# A Nanobody on a Two-Helix Surface: A Case Study in Molecular Recognition

## The target surface

The target is a DUF1843 domain-containing protein, and the binder is a nanobody, a single antibody domain that makes contact through its loops and part of its framework. Everything below is computed, not measured: a model generated the complexes, and binding effects were predicted by scoring those interfaces. Whether any of these designs binds in reality is unknown. Residues are numbered sequentially along each chain shown.

Target sequence: MKNFANAEFSPEVIDLMTIALEAAVATLPEPVHSSHVNALAESILRTAGAGERDILNLQRIALMELQLATRN

Starting binder sequence: EVKLVESGGGLVQPGGSLRLSCAASGSTLRMNEMGWYRQTPGKQRDLVADIDIDGSTNYGDSVKGRFTISRDNTKNTVYLQMNSLKPEDTAVYYCYGILAEVLGYWGQGTQVTVSS

The two are predicted to dock like this:
Amino acid sequence: MKNFANAEFSPEVIDLMTIALEAAVATLPEPVHSSHVNALAESILRTAGAGERDILNLQRIALMELQLATRN
Amino acid sequence: EVKLVESGGGLVQPGGSLRLSCAASGSTLRMNEMGWYRQTPGKQRDLVADIDIDGSTNYGDSVKGRFTISRDNTKNTVYLQMNSLKPEDTAVYYCYGILAEVLGYWGQGTQVTVSS
């Protein structure tokens, strides 16, 4: 059976993560690279797994982590 | 909010055909993978077929050669053409999609019944 990385989250938390991801991607300059989208999603998954539930915090932390990763 | 909406299920006679559709709405992002599982009562979901964004496909052994999966990336939609249907294909068919390689979503399921 297919197990997703988000399988342990409630539908409500998955919605928050999805909203945060889409909001974060919307701030990226075009063209949007799939590797950047994936990195944002991984950050949001990790941060939500640590207990964060505020959409703006999920979005902001993910963008910060992406900025740091792309400068290295 | 991302939602997967299945359609196309129903009742069909053995040897018949059905075409399932599943559309992902609520996101401008393309799914990295979409596909179908099926489930009969009291059993785990079994893989039917999947397709990635590049068009690479996998099929469950029991449907290979009879079912064809395809996708329309411009609509974030996956299709399952089911030919030569058998009573053993009777199940609830669930669409799934994976966004950003990590976020997975399931549809609500559509009933397919193959019976005389």
């Amino acid at each position: 059976m297919k197990n997703f990385a988000n399988a342990e989250f409630s539908p409500e938390v998955i919605d928050l993560m999805t909203i945060a991801l889409e909001a974060a991607v919307a701030t990226l300059p075009e063209p949007v690279h799939s590797s950047h989208v994936n990195a944002l999603a991984e950050s949001i998954l990790r941060t939500a797994g640590a207990g964060e539930r505020d959409i703006l915090n999920l979005q902001r932390i993910a963008l910060m982590e992406l900025q740091l990763a792309t400068r290295n | 909010e991302v939602k997967l909406v299945e359609s196309g299920g129903g009742l069909v006679q053995p040897g018949g055909s059905l075409r399932l559709s599943c559309a992902a709405s609520g996101s401008t992002l393309r799914m990295n993978e979409m596909g179908w599982y099926r489930q009969t009562p009291g059993k785990q979901r079994d893989l039917v077929a999947d397709i990635d964004i590049d068009g690479s496909t996998n099929y469950g052994d029991s449907v290979k050669g009879r079912f064809t999966i395809s996708r329309d990336n411009t609509k974030n939609t996956v299709y399952l053409q089911m030919n030569s249907l058998k009573p053993e294909d009777t199940a609830v068919y669930y669409c799934y999609g994976i966004l950003a390689e990590v976020l997975g979503y399931w549809g609500q399921g559509t009933q397919v019944t193959v019976s005389s």

The binder covers three parts of the target: an N-terminal loop segment (M1 to N6), one helical stretch (I14 to V25) and a second (V37 to L45). The helices offer a largely hydrophobic surface, with I14, M17, L21, V25, V37, A41 and L45 interspersed with polar or charged residues such as T18, E22, N38 and E42. The loop segment adds K2, F4 and N6.

In the starting design, CDR3 made most of the contacts and CDR1 reached the first helix. Each step below was compared with the baseline, meaning the best design so far.

## The tip of CDR3 and the first helix

The first step combined G104P and Y105W. In the baseline, the binder's G104 made a backbone hydrogen bond to target N6, while Y105 lay against I14 and hydrogen-bonded to T18. The double mutation, applied to this binder, was predicted to yield a much looser binder of the target, and the baseline stood. The variant could not be placed reliably, so no new contacts can be read. Proline restricts the backbone, which may have disturbed this turn, but the two mutations cannot be separated.

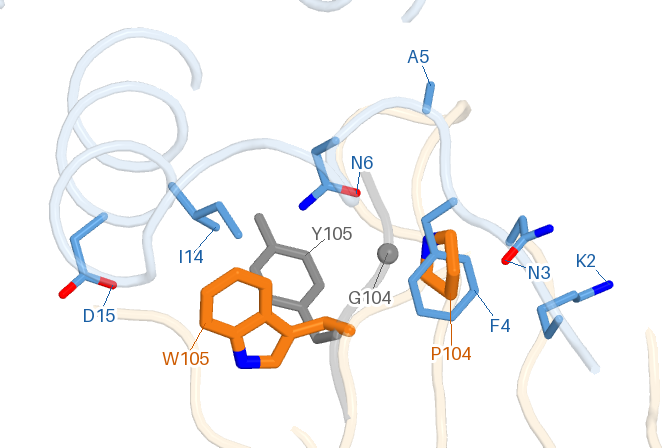
G104P and Y105W, with the variant laid onto the baseline's pose near target residues N6 and I14; the old side chains are gray, the new ones orange and the target's residues blue. Each close-up shows one of several predicted models, with close polar atoms joined by dashes; a bond that most other predictions lack is treated as absent in the text.

The second step paired L99R with Y105K. Binder L99 rested on target L21, and Y105 held the same contacts with I14 and T18. Set against the baseline, the variant was predicted to be a much weaker binder, and it was not carried forward. Its modelled placement was again unreliable. A plausible reason is that two positive charges had replaced side chains facing hydrophobic L21 and I14.

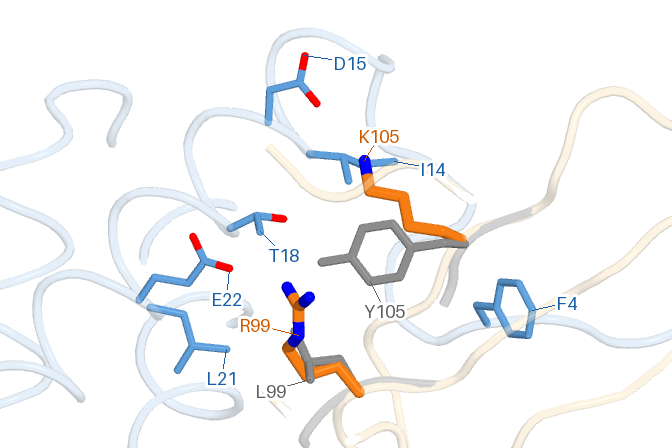
L99R and Y105K, laid onto the baseline's pose beside target residues I14, T18 and L21.

The third step changed position 99 alone, with L99F; the leucine's contact was target L21. With the baseline as reference, L99F was predicted to lower affinity, a plain loss rather than a large one, and leucine stayed. No trustworthy contacts were available for F99. Phenylalanine is also hydrophobic, so the inference is one of size: the larger ring may have fitted poorly.

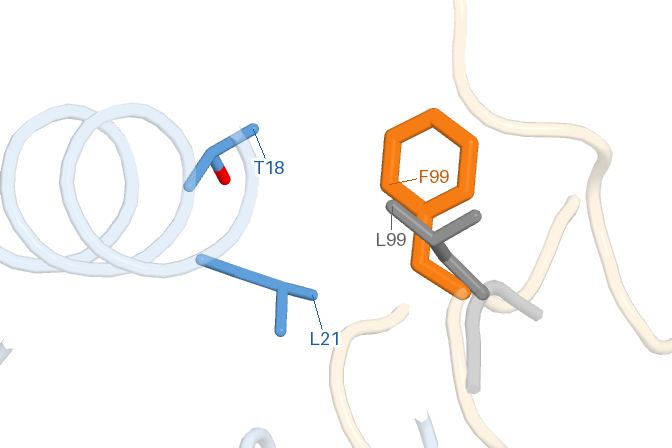
L99F beside target residues T18 and L21.

The fourth step joined L103E and G104F. Binder L103 sat against target N6, and G104 made its backbone hydrogen bond to the same residue. Scored against the target, the variant showed a large predicted loss in affinity, leaving the baseline unchanged. The model gave no dependable position for either new side chain. E103 brought a negative charge and F104 considerable bulk, and the pair does not reveal which mattered more.

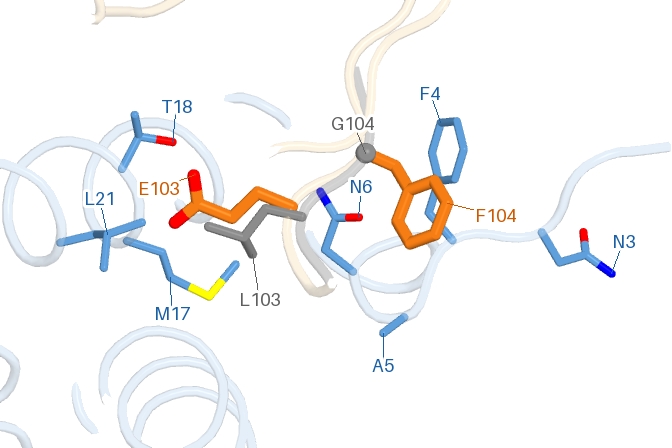
L103E and G104F, laid onto the baseline's pose around target residue N6.

The fifth step combined L103Y and Y105F. L103 touched target N6, whereas Y105 touched I14 and hydrogen-bonded to T18. The complex bearing both mutations was predicted to be much tighter than the baseline's, so Y103 and F105 were carried forward. Y103 now lay against M17, T18, L21, A41 and L45 of the target, and its side chain hydrogen-bonded to the backbone of A41. F105 kept I14 but gave up the bond to T18, and binder Y37 lost its contact with M1. The broad new contact of Y103 with both helices probably accounts for much of the gain, although the pair does not prove it.

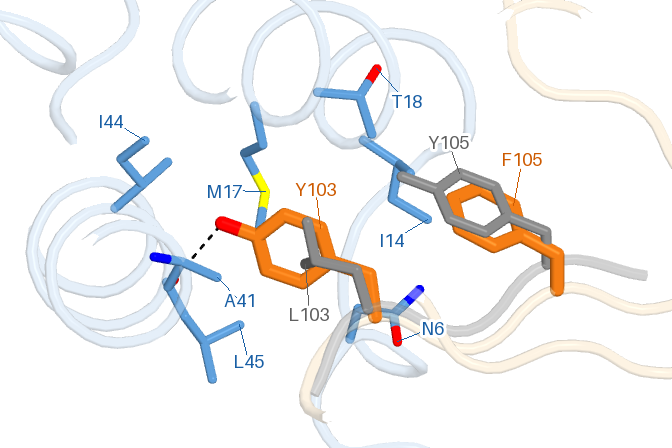
L103Y and Y105F among target residues I14, M17, T18, A41 and L45.

## CDR1 and the edge of the second helix

The sixth step paired G26P in CDR1 with V102Y in CDR3. G26 made only slight contact with target E22, while V102 rested on A41, E42 and L45. Applied to this binder, the two mutations were predicted to yield a much looser binder, and neither was kept. The new side chains could not be located with confidence. Tyrosine is much larger than valine and may have crowded the second helix, but G26P is an equally open explanation.

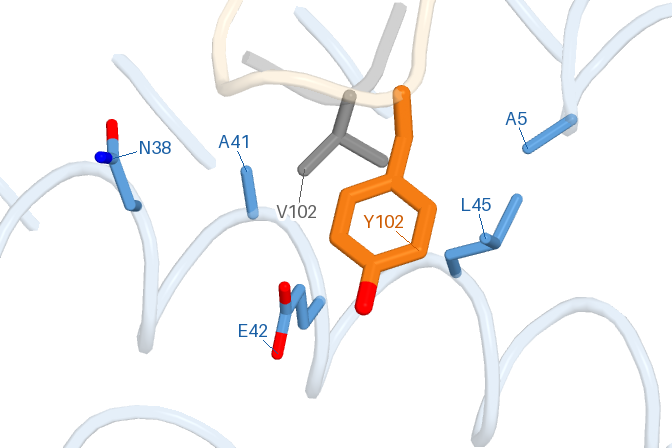
V102Y, laid onto the baseline's pose near target residues A41, E42 and L45.

The seventh step combined E33A and L99V. Binder E33 formed a salt bridge with target K2, and L99 now made only marginal contact with T18 and L21. The variant, set against the baseline, was predicted to be a much weaker binder; the baseline remained in place. Its contacts were not resolved reliably. Alanine cannot pair with the charge on K2, which may have contributed, but the loss belongs to the pair.

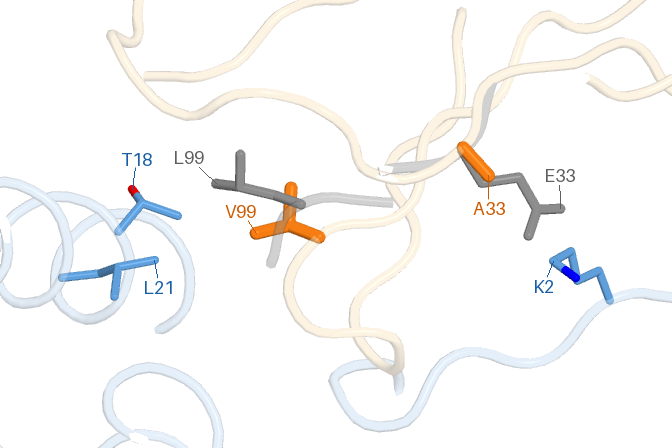
E33A and L99V, laid onto the baseline's pose with target residues K2, T18 and L21.

The eighth step placed proline at two sites, L29P and V102P. L29 touched target L21, E22 and V25, and V102 touched A41, E42 and L45. With the baseline as reference, the pair was predicted to lower affinity greatly, and both original residues were retained. No reliable contacts emerged for the prolines. Proline's rigidity may have disturbed one or both loops.

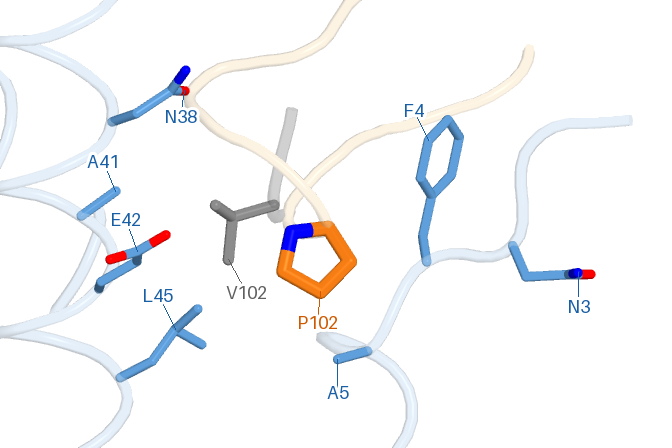
V102P near target residues A41, E42 and L45.

The ninth step joined V102Y and F105Q. V102 had the same three neighbors on the second helix, and F105 lay on target I14. Scored against the target, this variant gave a large predicted loss in affinity, so the baseline was unaltered. The placement was too uncertain to show new contacts. Glutamine is polar and would suit hydrophobic I14 poorly, though V102Y may also have contributed.

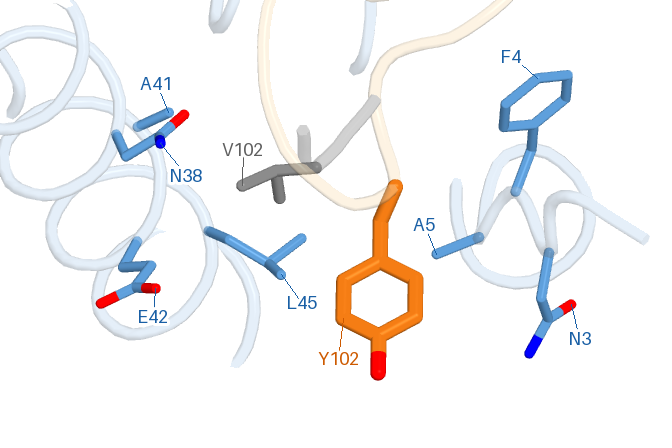
V102Y near target residues N38, A41, E42 and L45.

## The N-terminal segment and the groove between the helices

The tenth step combined Y96V and G104R. Binder Y96 lay across target K2 and F4, and G104 kept its backbone hydrogen bond to N6. The complex bearing both mutations was predicted to be much looser than the baseline's, and it was set aside. The model did not settle on a clear arrangement. Valine lacks the aromatic ring that had covered K2 and F4, a possible cause that cannot be separated from the effect of arginine at 104.

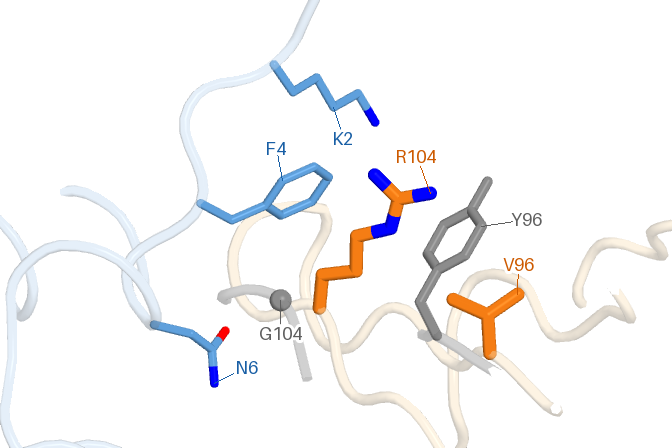
Y96V and G104R with target residues K2, F4 and N6.

The eleventh step was Y103D alone. Y103 touched target M17, T18, L21, A41 and L45, with its side chain hydrogen-bonded to the backbone of A41. Y103D, applied to this binder, was predicted to yield a much looser binder, and tyrosine was kept. No dependable contacts were seen for D103. The likely reason is that a small, negatively charged side chain had replaced an aromatic one on a mostly hydrophobic patch.

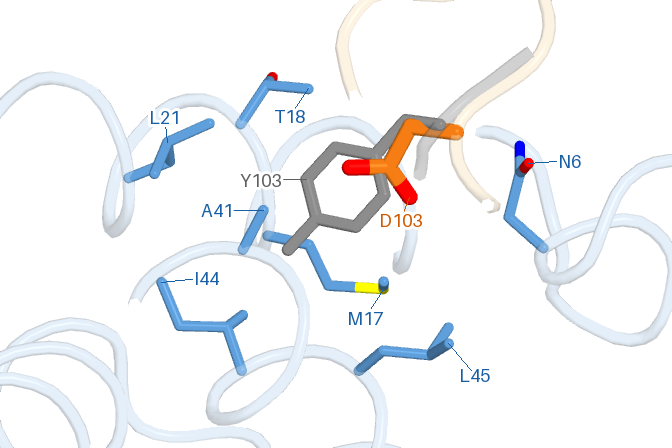
Y103D, laid onto the baseline's pose among target residues M17, L21, A41 and L45.

## The N38 contact and its neighbors

The twelfth step was E101G. Binder E101 lay against target N38 and hydrogen-bonded to it. The variant, set against the baseline, was predicted to be a stronger binder, a plain gain, and G101 entered the baseline. G101 itself made only slight contact with N38, but the backbone of neighboring A100 now hydrogen-bonded to that residue. The polar contact had thus passed to A100, which may explain why the glutamate was dispensable.

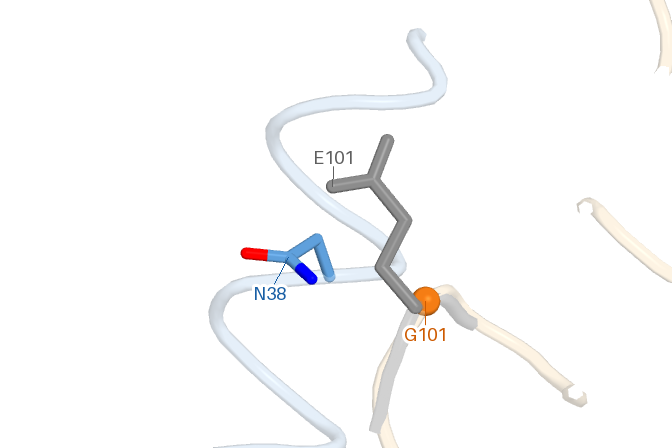
E101G beside target residue N38.

The thirteenth step paired V102Y with F105Y. V102 rested on target A41 and E42, and F105 on I14. With the baseline as reference, the pair was predicted to lower affinity greatly, and neither tyrosine was adopted. This time the contacts were visible: Y102 touched N38, A41 and E42, while Y105 kept I14 and hydrogen-bonded to T18. A100, however, lost its backbone bond to N38. That loss may have contributed, but the contacts do not fully explain so large a drop.

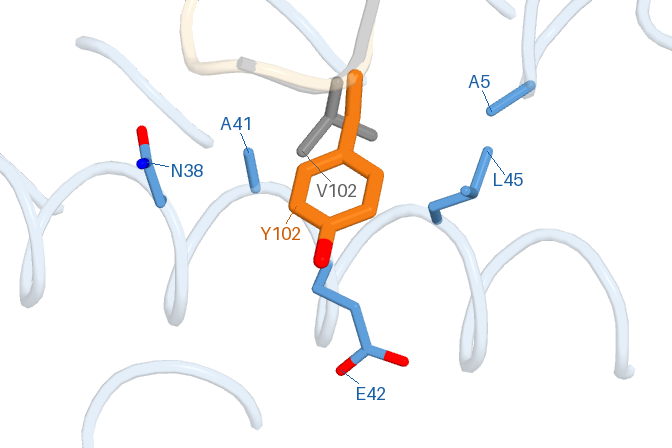
V102Y with target residues N38, A41 and E42.

The fourteenth step combined T28R and F105L. T28 made a backbone hydrogen bond to target E22, and F105 lay on I14. Scored against the target, the variant showed a large predicted loss in affinity; the baseline was unchanged. The new contacts could not be determined. Leucine is hydrophobic but not aromatic, and arginine's charge is opposite to that of E22, so simple chemistry does not settle the cause.

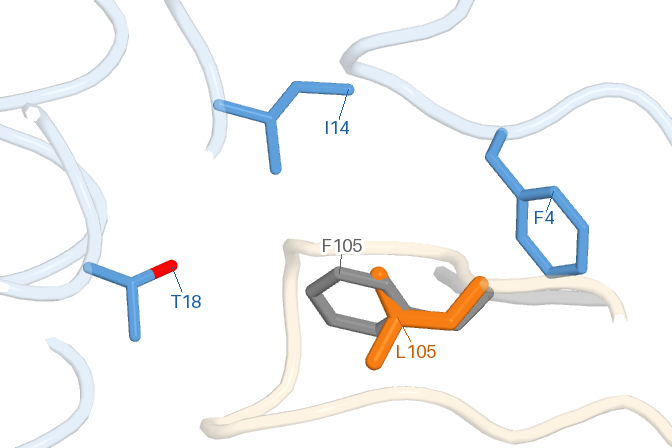
F105L near target residues F4, I14 and T18.

## The outer part of CDR1 and its partners

The fifteenth step joined R30I and N32S. Neither R30 nor N32 had a steady contact with the target. The complex bearing both mutations was predicted to be tighter than the baseline's, a plain gain, and both were carried forward. I30 and S32 made no steady contact either. The one recorded change was that binder A100 now touched target V37. An indirect effect is possible, but the contacts do not explain the result.

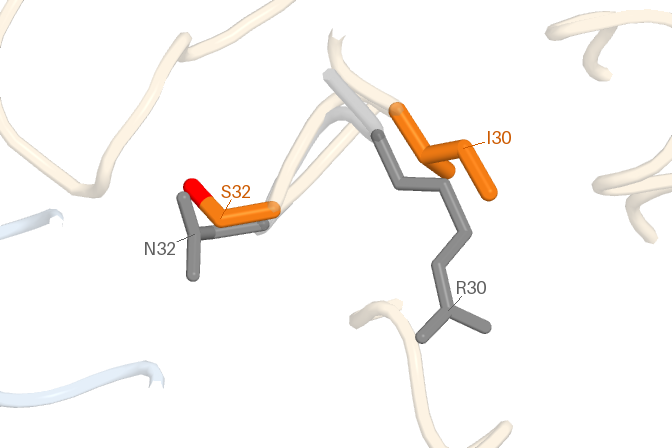
R30I and N32S in CDR1, with no target residue close enough to be drawn.

The sixteenth step tested F105Y alone. F105 lay on target I14. F105Y, applied to this binder, was predicted to yield a looser binder, a plain loss, so phenylalanine remained. Y105 kept I14 and gained a hydrogen bond to T18; I98 gained K2, while L99 lost T18. The added hydroxyl may have cost more beside this hydrophobic contact than its hydrogen bond returned.

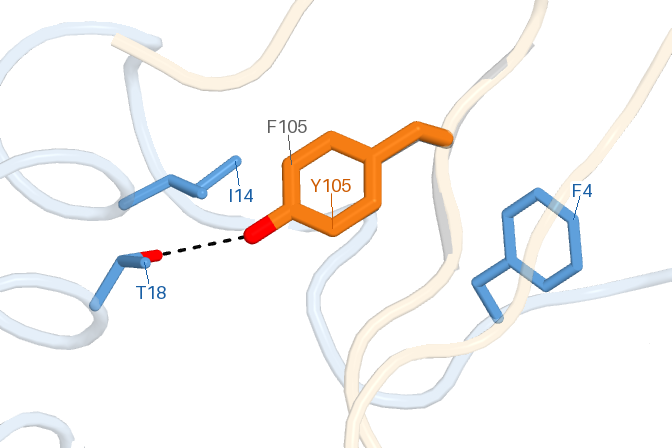
F105Y with target residues I14 and T18.

The seventeenth step was Y103G. Y103 touched target M17, L21, A41 and L45, and its side chain hydrogen-bonded to the backbone of A41. The variant, set against the baseline, was predicted to be a much weaker binder, and Y103 was retained. The modelled placement was not reliable. Glycine has no side chain to make these contacts, which is the probable reason.

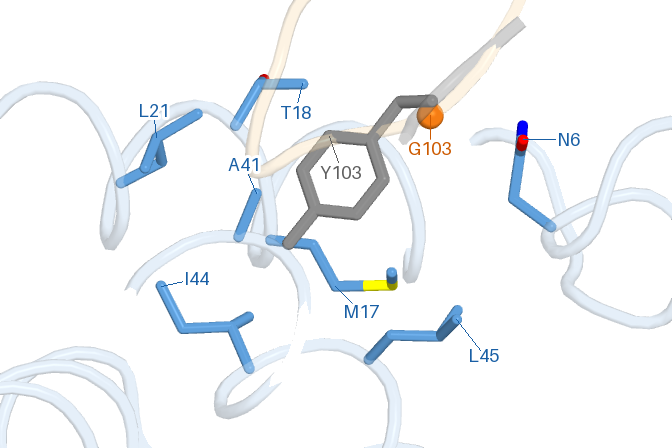
Y103G, laid onto the baseline's pose among target residues M17, L21, A41 and L45.

The eighteenth step was S27N. S27 hydrogen-bonded to target E22. With the baseline as reference, S27N was predicted to keep affinity about the same, and the baseline kept serine. N27 only grazed E22, but T28 gained a hydrogen bond to that residue and L29 a backbone one. Meanwhile, V2 and L99 lost contact with T18. These gains and losses may have roughly balanced.

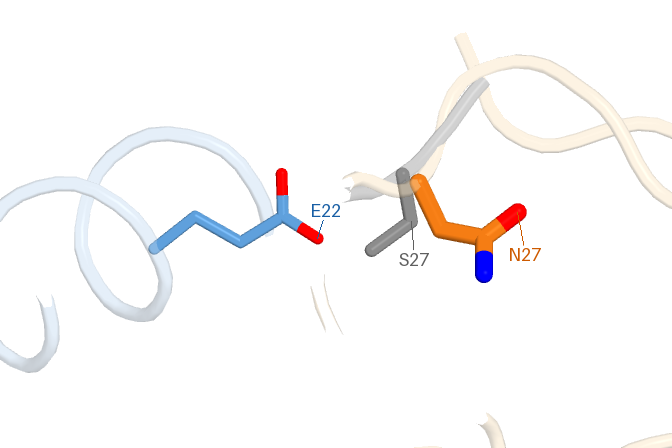
S27N beside target residue E22.

The nineteenth step was Y96N. Y96 lay across target K2 and F4. Scored against the target, the variant showed a large predicted loss in affinity, and tyrosine stayed. N96 hydrogen-bonded to K2 and still touched F4; Y103 gained N6, and Y37 lost K2. The new polar bond apparently did not compensate for the lost aromatic surface.

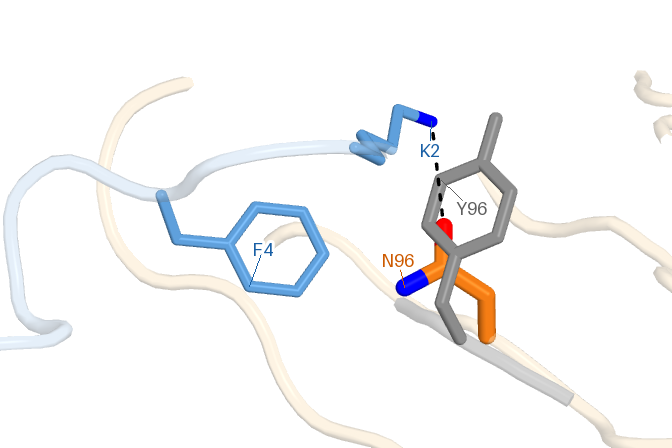
Y96N with target residues K2 and F4.

## The resulting interface

The series ended with the baseline from the fifteenth step as the overall best. It carries R30I, N32S, E101G, L103Y and Y105F, and is predicted to bind far more tightly than the starting design.

Final binder sequence: EVKLVESGGGLVQPGGSLRLSCAASGSTLIMSEMGWYRQTPGKQRDLVADIDIDGSTNYGDSVKGRFTISRDNTKNTVYLQMNSLKPEDTAVYYCYGILAGVYGFWGQGTQVTVSS

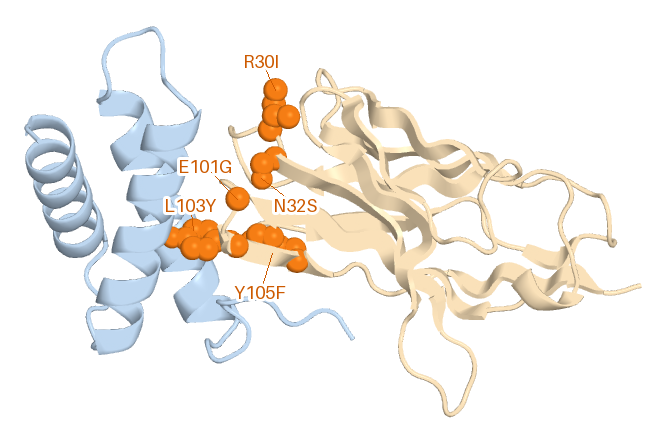
The whole final complex, with the target pale blue, the binder pale orange and the side chains that differ from the start shown as orange spheres.

## What this target wants from a binder

The predictions favor a CDR3 that places aromatic side chains on the target's hydrophobic surface. Position 103 is the clearest case: tyrosine spans both helices and bonds to the backbone of A41, while aspartate and glycine, each tested alone, were predicted to be much worse. Position 96 also favors tyrosine, which covers K2 and F4; asparagine alone brought a large predicted loss. At 105, phenylalanine against I14 is favored over tyrosine, even though tyrosine can bond to T18.

Smaller residues suit other sites. Glycine at 101 is favored over glutamate, with A100's backbone serving N38. Leucine at 99 is favored over phenylalanine. Keeping valine at 102 and glycine at 104 is the cautious choice, but every replacement there came with a second mutation. F105Y alone cost less than F105Y with V102Y, which hints that Y102 is unfavorable, although the baselines differed.

In CDR1, position 27 tolerates serine or asparagine near E22. I30 and S32 are favored as a pair, for reasons the contacts do not show. Evidence on G26, T28, L29 and E33 comes only from paired mutations, and E33's salt bridge to K2 is absent from the final modelled contacts, so its value remains unsettled.

The main thing to avoid is a charged or very small side chain at 103, where the helices call for a broad aromatic one. Charges at 99 and 105, and prolines in the contacting loops, also accompanied large predicted losses, but only in combinations. An added hydrogen bond is no guarantee of improvement: at both 96 and 105, one appeared while predicted affinity fell.